Interviewer: The starting design is a nanobody against a nitroreductase family protein from Anaerostipes.

Target: MNRVMISEKAKTVFDVISSRRSCRAYQEKDIPDEELNLILAAGRMAPSGGNSKTARVIVFLREDIITELESRVQYEFAGMLYKEGMYKSLYSTIKKAREKNLHFTYGAPVLILLANKKEYENRIADCAVMAENMMIAAASLEIGSCYVNQVHWLSDNVYIRNFLEMYGLEKDEDICASLILGYPDQAFGDRIDRGNKTLIYK

Nanobody: QVQLQESGGGLVEAGGSLRLSCLGSGLTDPFKEMGWFRQAPGKEREFVASIFWSGGSTNYADSVKGRFTISRDNAKNTVYLQMSSLKPEDTAVYYCAGSRPDRPQVWGQGTQVTVSS

Predicted structure:
């Protein structure tokens, strides 16, 4: 009695969601333009606060640009000190950067930055929803993805901004989310429902 | 104004020792972490050592482990770097830095350390 009859469409959607895992090892194989365009379109179809549509998508496909950004990101984090109550992943990022071992793109051939207006209340949420749509679309195409935050954490940093403004970041924008894409060079285990605490009032 | 001022740099022979000091002034709250960085001519700035205000936990770059010791006098808002077994490759401008909640990290002006062979 508690079993739900699931349409083939619904089954397909749940299978794609279950298959999406954070990918941190990538083949050198490039993503064809047609597949990349489908992923980008999925992101652009995400909802936005008040239908603002102010988010912009910046896509890097060139290894030299990605490598230069990685170098700048490592340099800036390596010069940081810790703060009380610092977010655990930020602490780990600084530690790796000090060891000259911060490779936040994991060798992925595609880096996508999601920019939005600094003064827009939903700027981060809109970009995060776009990124999730892109990651689900990528999973449906058997393309690996990973949500990465290092550029977002440096969005106010002058050295990083000077680089990104050469590639179209506007002065009134922040980088609010980013992700990497590529064909996976790793195996993934089955996705397990983590069972987050859920309160239901009947 | 919050400021950091380094002192104790100079010329020293290889194998020698030197002690750097970094005095903080204008603080209303203590720095969370204080540390030392260095930059040699034509090279990128690199991390040397750091110390947490609370608990005194320390971190060191691999290149200086066992030779350098960082310490802190919280009452004086001062951090020290004791450098021993100095090598010519330790030649650099040494910068002190301190982190604060919700504010930009503070840097000192730097002090030159030169190690002759």
């Amino acid at each position: 009695m508690n079993r739900v009859m699931i349409s083939e469409k619904a089954k397909t959607v749940f299978d794609v969601i279950s298959s999406r895992r954070s990918c941190r090892a990538y083949q050198e194989k490039d993503i064809p333009d047609e597949e990349l365009n489908l992923i980008l379109a999925a992101g652009r179809m995400a909802p936005s606060g008040g239908n603002s549509k102010t988010a912009r998508v910046i896509v890097f496909l060139r290894e030299d640009i990605i490598t230069e950004l990685e170098s700048r990101v490592q340099y800036e984090f390596a010069g940081m000190l810790y703060k009380e109550g610092m977010y655990k992943s930020l602490y780990s990022t600084i530690k790796k950067a000090r060891e000259k071992n911060l490779h936040f793109t994991y060798g992925a051939p595609v880096l996508i930055l999601l920019a939005n207006k600094k003064e827009y209340e939903n700027r981060i949420a809109d970009c995060a929803v776009m990124a999730e749509n892109m990651m689900i679309a990528a999973a449906s195409l058997e393309i690996g993805s990973c949500y990465v935050n290092q550029v977002h954490w440096l969005s106010d940093n002058v050295y990083i901004r000077n680089f990104l403004e050469m590639y179209g970041l506007e002065k009134d924008e922040d980088i609010c989310a980013s992700l990497i894409l590529g064909y996976p060079d790793q195996a993934f285990g089955d996705r397990i429902d983590r069972g987050n605490k859920t309160l239901i009032y009947k | 104004q919050v400021q950091l001022q380094e002192s104790g740099g100079g010329l020293v022979e290889a194998g020698g020792s030197l002690r750097l000091s970094c005095l903080g002034s204008g603080l209303t709250d203590p720095f969370k972490e204080m540390g030392w960085f260095r930059q040699a001519p034509g090279k990128e700035r690199e991390f040397v050592a750091s110390i947490f205000w609370s608990g005194g936990s320390t971190n060191y770059a691999d290149s200086v482990k066992g030779r350098f010791t960082i310490s802190r006098d919280n009452a004086k808002n001062t951090v020290y770097l004791q450098m021993s077994s100095l090598k010519p490759e330790d030649t650099a401008v040494y910068y002190c830095a301190g982190s604060r909640p919700d504010r930009p990290q503070v840097w000192g002006q730097g002090t030159q350390v030169t190690v002759s062979s």

How does it sit?

Designer: All structures and binding effects here are predicted, not measured. With each chain numbered sequentially, the binder gathers around the target's loop at L81 and Y82. CDR1's E33 touches both, hydrogen-bonds to the Y82 backbone and forms a salt bridge with target R98. CDR3's S99 and Q105 contact L81 and hydrogen-bond to the target's backbone. Binder K32 meets target E84, and binder F52 meets Y82. From the framework, F37 lies against target G79 and L81, E44 and R45 against Y75, and F47 against R98.

Interviewer: Which direction does binding move with G35P?

Designer: Sharply downward, in the prediction. G35 in CDR1 only grazes target L81, and with proline the binder has no reliable placement. Proline restricts the backbone and removes its amide hydrogen, which may distort this strand.

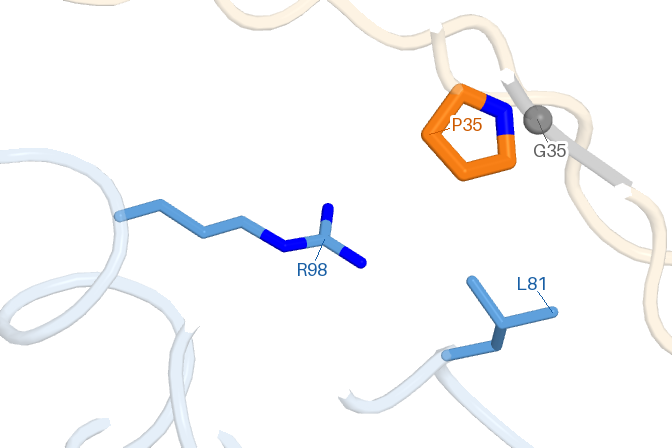
G35P near target L81 and R98, with the old side chain gray, the new one orange and target residues blue. Dashes in these pictures mark polar contacts in a single prediction; the text follows the consensus of the predictions, so the two can differ.

Interviewer: What does A97I do to affinity?

Designer: It greatly lowers predicted affinity. A97, at the base of CDR3, brushes target L81. Isoleucine leaves the pose uncertain, perhaps because its branched side chain takes space that L81 needs.

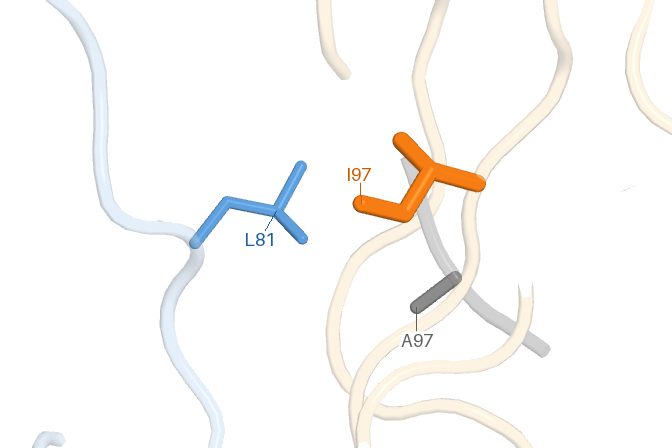
A97I beside target L81.

Interviewer: Does S99F gain or lose affinity against the incumbent, our best design so far?

Designer: It is predicted to lose heavily. The binder's serine fits against target L81 and hydrogen-bonds to the Y82 backbone. Phenylalanine is bulky and has no hydroxyl, either of which could explain why no convincing pose emerges.

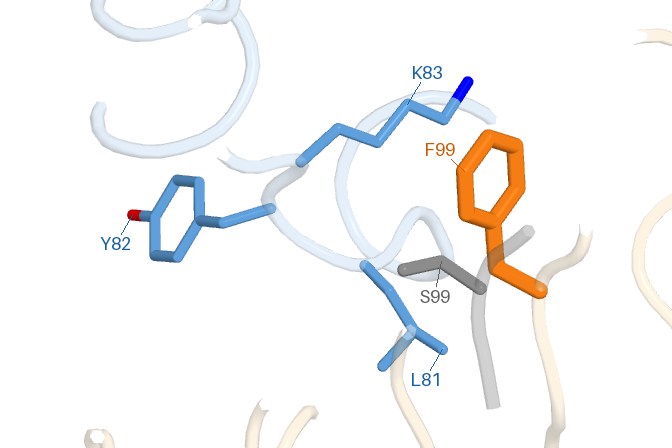
S99F with target L81, Y82 and K83.

Interviewer: Which way does binding go with A97W?

Designer: Far downward, as modelled. Alanine's light touch on target L81 gives way to an unsettled complex. Together with isoleucine, this suggests there is little room here.

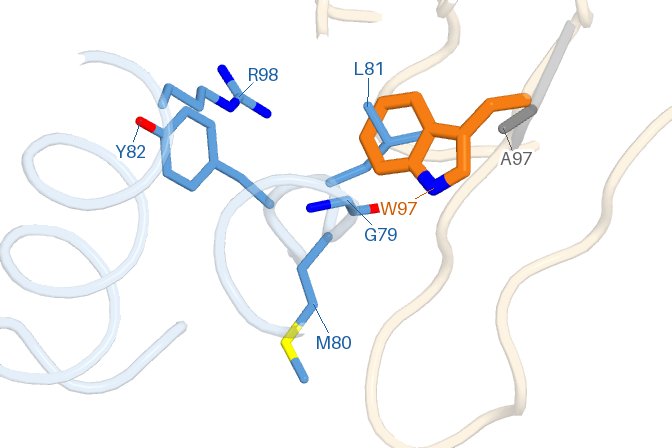
A97W laid onto the earlier pose, near target G79 through Y82 and R98.

Interviewer: How does Q105L affect affinity?

Designer: Computed affinity falls steeply. Binder Q105 rests against target M80 and L81 and hydrogen-bonds to the backbone at G79 and L81. Leucine yields no dependable pose, plausibly because its side chain cannot make those bonds.

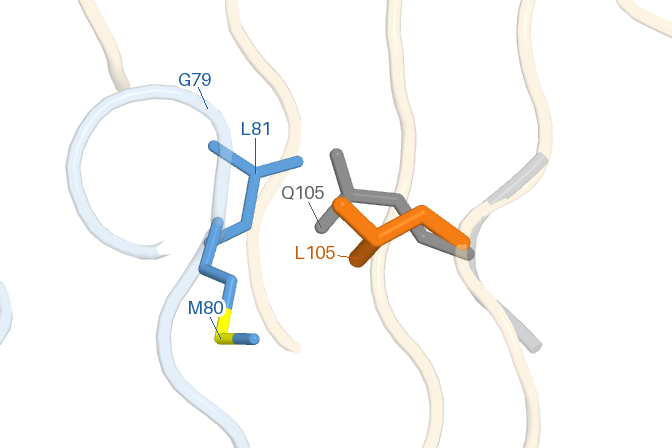
Q105L laid onto the earlier pose, beside target G79, M80 and L81.

Interviewer: Is F52W a gain or a loss?

Designer: A large predicted loss. F52 in CDR2 leans on target Y82, whereas the tryptophan variant cannot be placed with confidence. The larger ring may crowd that tyrosine.

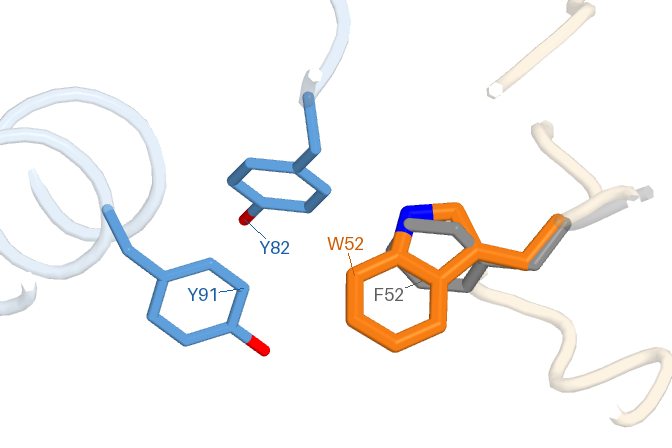
F52W laid onto the earlier pose, near target Y82 and Y91.

Interviewer: Where does binding move with A97G+Q105F?

Designer: Steeply downward in the model, with no clear pose. Glycine removes the methyl beside target L81, and phenylalanine removes the amide that bonds to the target's backbone. The latter echoes Q105L, though either mutation could contribute. The starting design remains the incumbent.

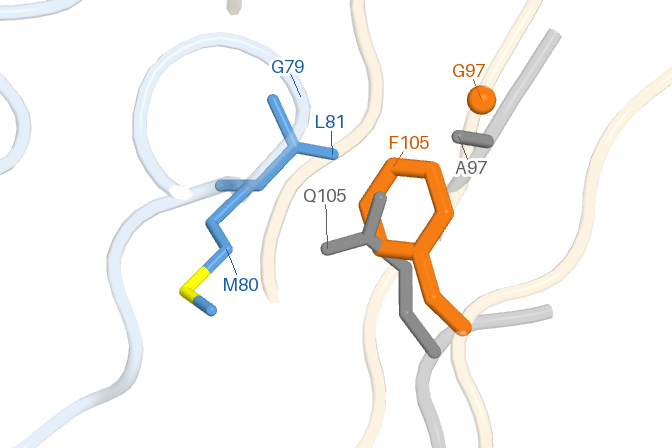
A97G+Q105F with target G79, M80 and L81.

Interviewer: What does P101A do to affinity?

Designer: It raises predicted affinity, and this variant becomes the incumbent. Neither residue at this CDR3 position holds a steady contact with the target, so direct contacts don't explain the gain. Releasing proline's constraint might let the loop settle differently.

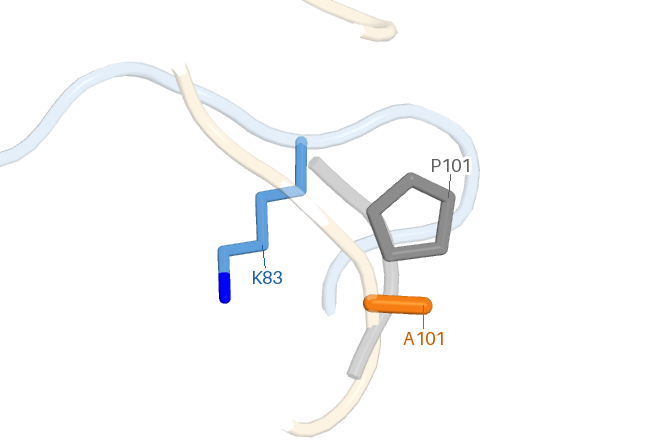
P101A with target K83.

Interviewer: Does F52I+R103Y gain or lose against that incumbent?

Designer: It loses modelled affinity. Isoleucine gives up the binder's contact with target Y82. In CDR3, R103 only skims target K83, while the tyrosine makes a backbone hydrogen bond to it. The lost packing may outweigh that bond, but this round cannot separate the mutations.

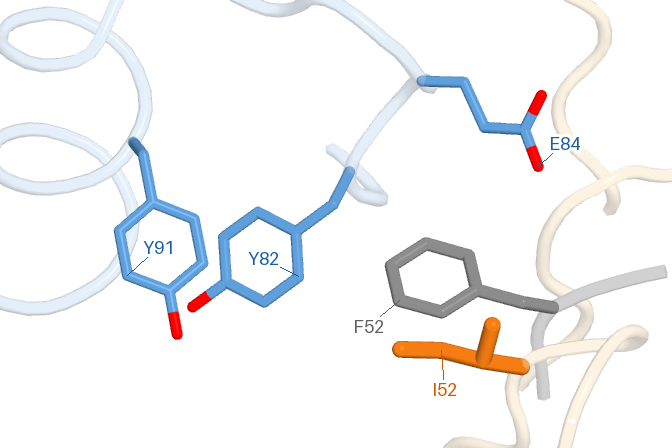
F52I near target Y82, E84 and Y91.

Interviewer: Which direction does E33D take binding?

Designer: Downward, by prediction. In this incumbent, binder E33 lies against target L81 and Y82. Aspartate keeps the charge but only brushes the loop from L81 to E84, suggesting that glutamate's extra reach matters.

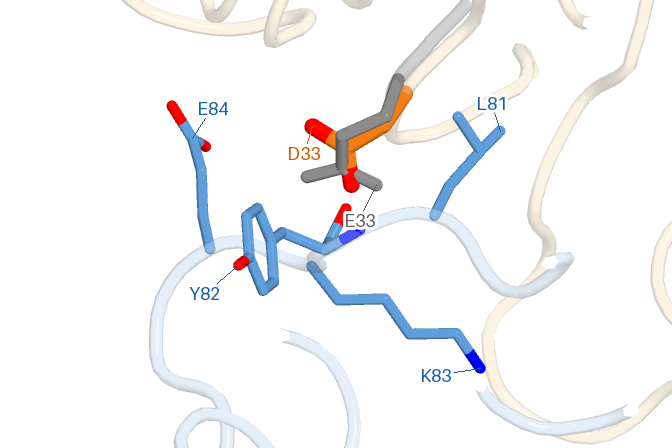
E33D beside target L81, Y82, K83 and E84.

Interviewer: What happens to affinity with S99R+R100N?

Designer: It is expected to drop. Binder S99 here contacts target L81 and K83. Arginine adds contact with Y82 and a bond to the L81 backbone, but brings positive charge close to K83. Meanwhile, asparagine loses binder R100's backbone hydrogen bond to K83. Those costs may dominate, even though binder E46 gains a salt bridge with target K100, and binder S50 a hydrogen bond to target R98.

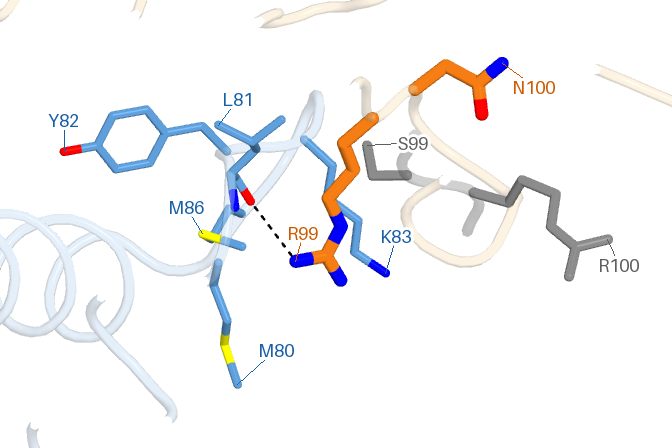
S99R+R100N with target M80 through K83 and M86.

Interviewer: Does R103E gain or lose affinity?

Designer: It loses a great deal in the prediction, and the binder shifts position. Arginine and glutamate both make only glancing contact with target K83, so local contacts leave the loss unexplained.

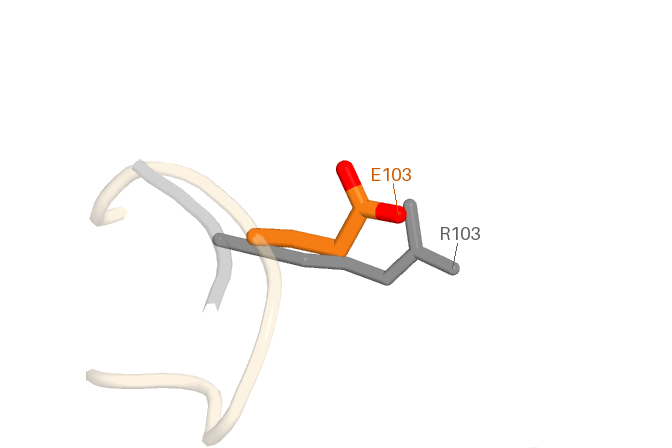
R103E, with the old binder laid onto the new pose and no target residue close enough to draw.

Interviewer: Which way does binding move with K32Y?

Designer: Upward, as computed. In the incumbent, CDR1's K32 has no lasting target contact, whereas tyrosine lies along target Y82, K83 and E84. Its broad ring probably gives that loop a better surface than flexible lysine does. Binder E46 also gains a salt bridge with target K100, and binder F52 reaches target Y91. K32Y is carried forward with P101A.

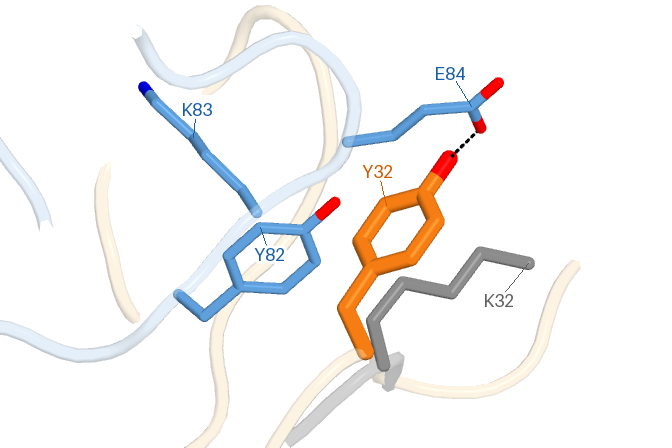
K32Y beside target Y82, K83 and E84, with the old binder laid onto the new pose.

Interviewer: What does E33Y do to affinity?

Designer: Predicted affinity plunges. In this incumbent, binder E33 contacts target L81 and Y82, bonds to the Y82 backbone and pairs with R98. Tyrosine gives no trustworthy pose, probably because a bulky neutral ring cannot reproduce that fit and charge.

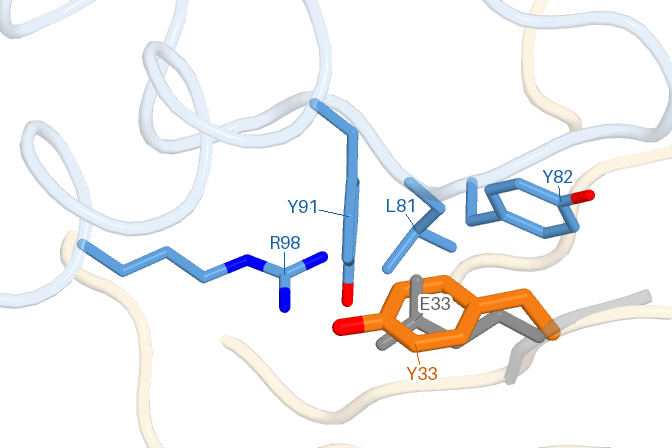
E33Y laid onto the earlier pose, among target L81, Y82, Y91 and R98.

Interviewer: Is G35T+S99N a gain or a loss?

Designer: A severe predicted loss, with the placement uncertain. Both mutations enlarge small binder residues beside target L81, and one replaces the serine that bonds to the Y82 backbone. Crowding is plausible, but neither can be blamed alone.

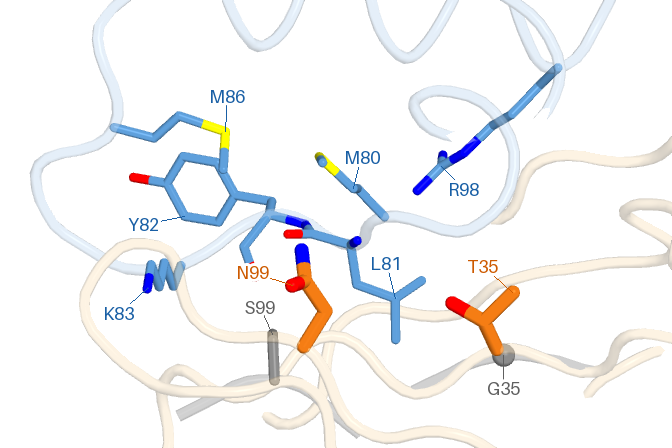
G35T+S99N laid onto the earlier pose, near target M80 through K83, M86 and R98.

Interviewer: Where does E33D+G35N send binding?

Designer: Far downward in the model. The incumbent has E33 holding target Y82 and R98, with G35 just reaching L81, while this variant finds no assured pose. E33D is already unfavorable alone in an earlier incumbent, and asparagine may add crowding.

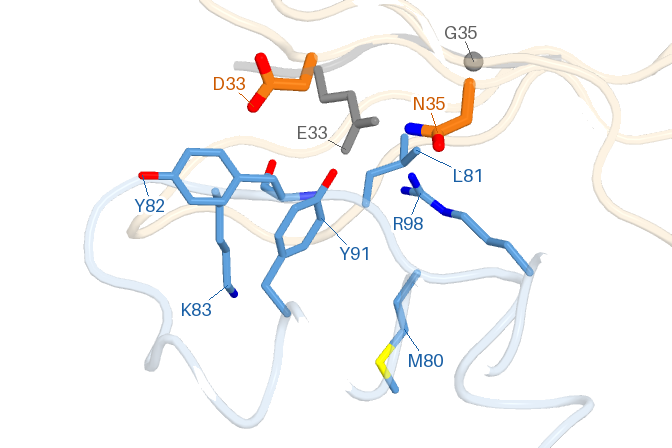
E33D+G35N laid onto the earlier pose, near target M80 through K83, Y91 and R98.

Interviewer: How does F52L+R103G affect affinity?

Designer: It raises predicted affinity, and both mutations are kept. Binder F52 rests on target Y82 and Y91, while leucine merely grazes Y82. Glycine replaces R103's faint contact with a backbone hydrogen bond to target K83. F52I+R103Y also makes such a bond, so that alone cannot explain the gain. Glycine's flexibility or leucine's shape may help, but neither is isolated.

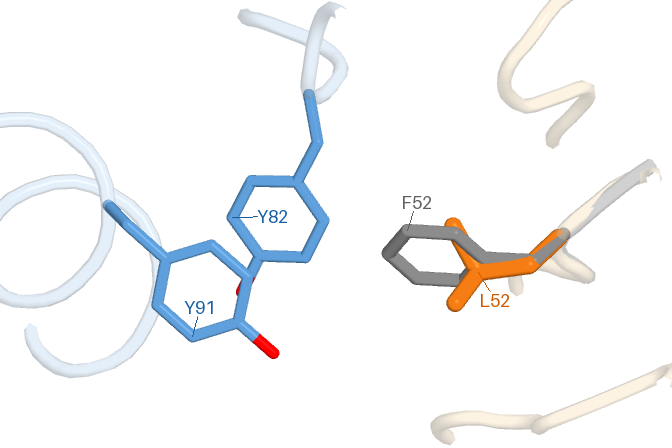
F52L near target Y82 and Y91.

Interviewer: Which design comes out best overall?

Designer: K32Y+F52L+P101A+R103G, which is predicted to bind far better than the start and has a confidently modelled interface.

Final sequence: QVQLQESGGGLVEAGGSLRLSCLGSGLTDPFYEMGWFRQAPGKEREFVASILWSGGSTNYADSVKGRFTISRDNAKNTVYLQMSSLKPEDTAVYYCAGSRADGPQVWGQGTQVTVSS

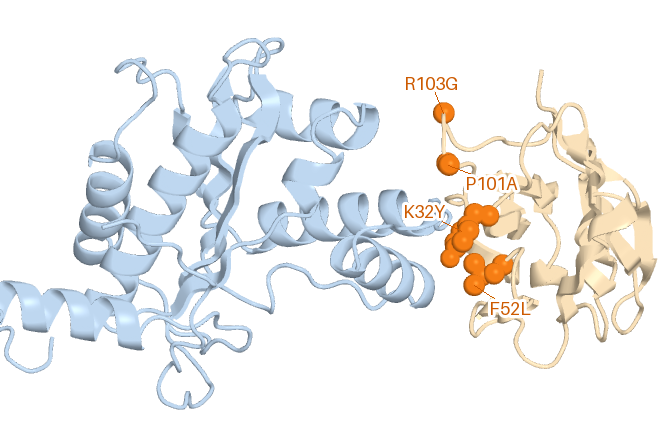
The final complex, with the target pale blue, the binder pale orange and the side chains that differ from the start as orange spheres.

Interviewer: What does this target want from a binder?

Designer: The predictions favor a close fit around the target's L81 and Y82, with polar groups holding the nearby backbone. On the binder, that means glutamate at 33, also reaching target R98, serine at 99 and glutamine at 105, while G35 and A97 stay small. Tyrosine at 32 extends the contact along the target's loop. Around this core, binder F37 covers target G79 and L81, E44 and R45 meet Y75, F47 and S50 engage R98, and acidic E46 pairs with K100, although no round varies these supports.

The predictions also favor alanine at binder position 101, and leucine at 52 together with glycine at 103. They argue against added bulk at 35, 97 or 99, a shorter or aromatic residue at 33, tryptophan at 52, glutamate at 103, and a hydrophobic replacement for the amide at 105.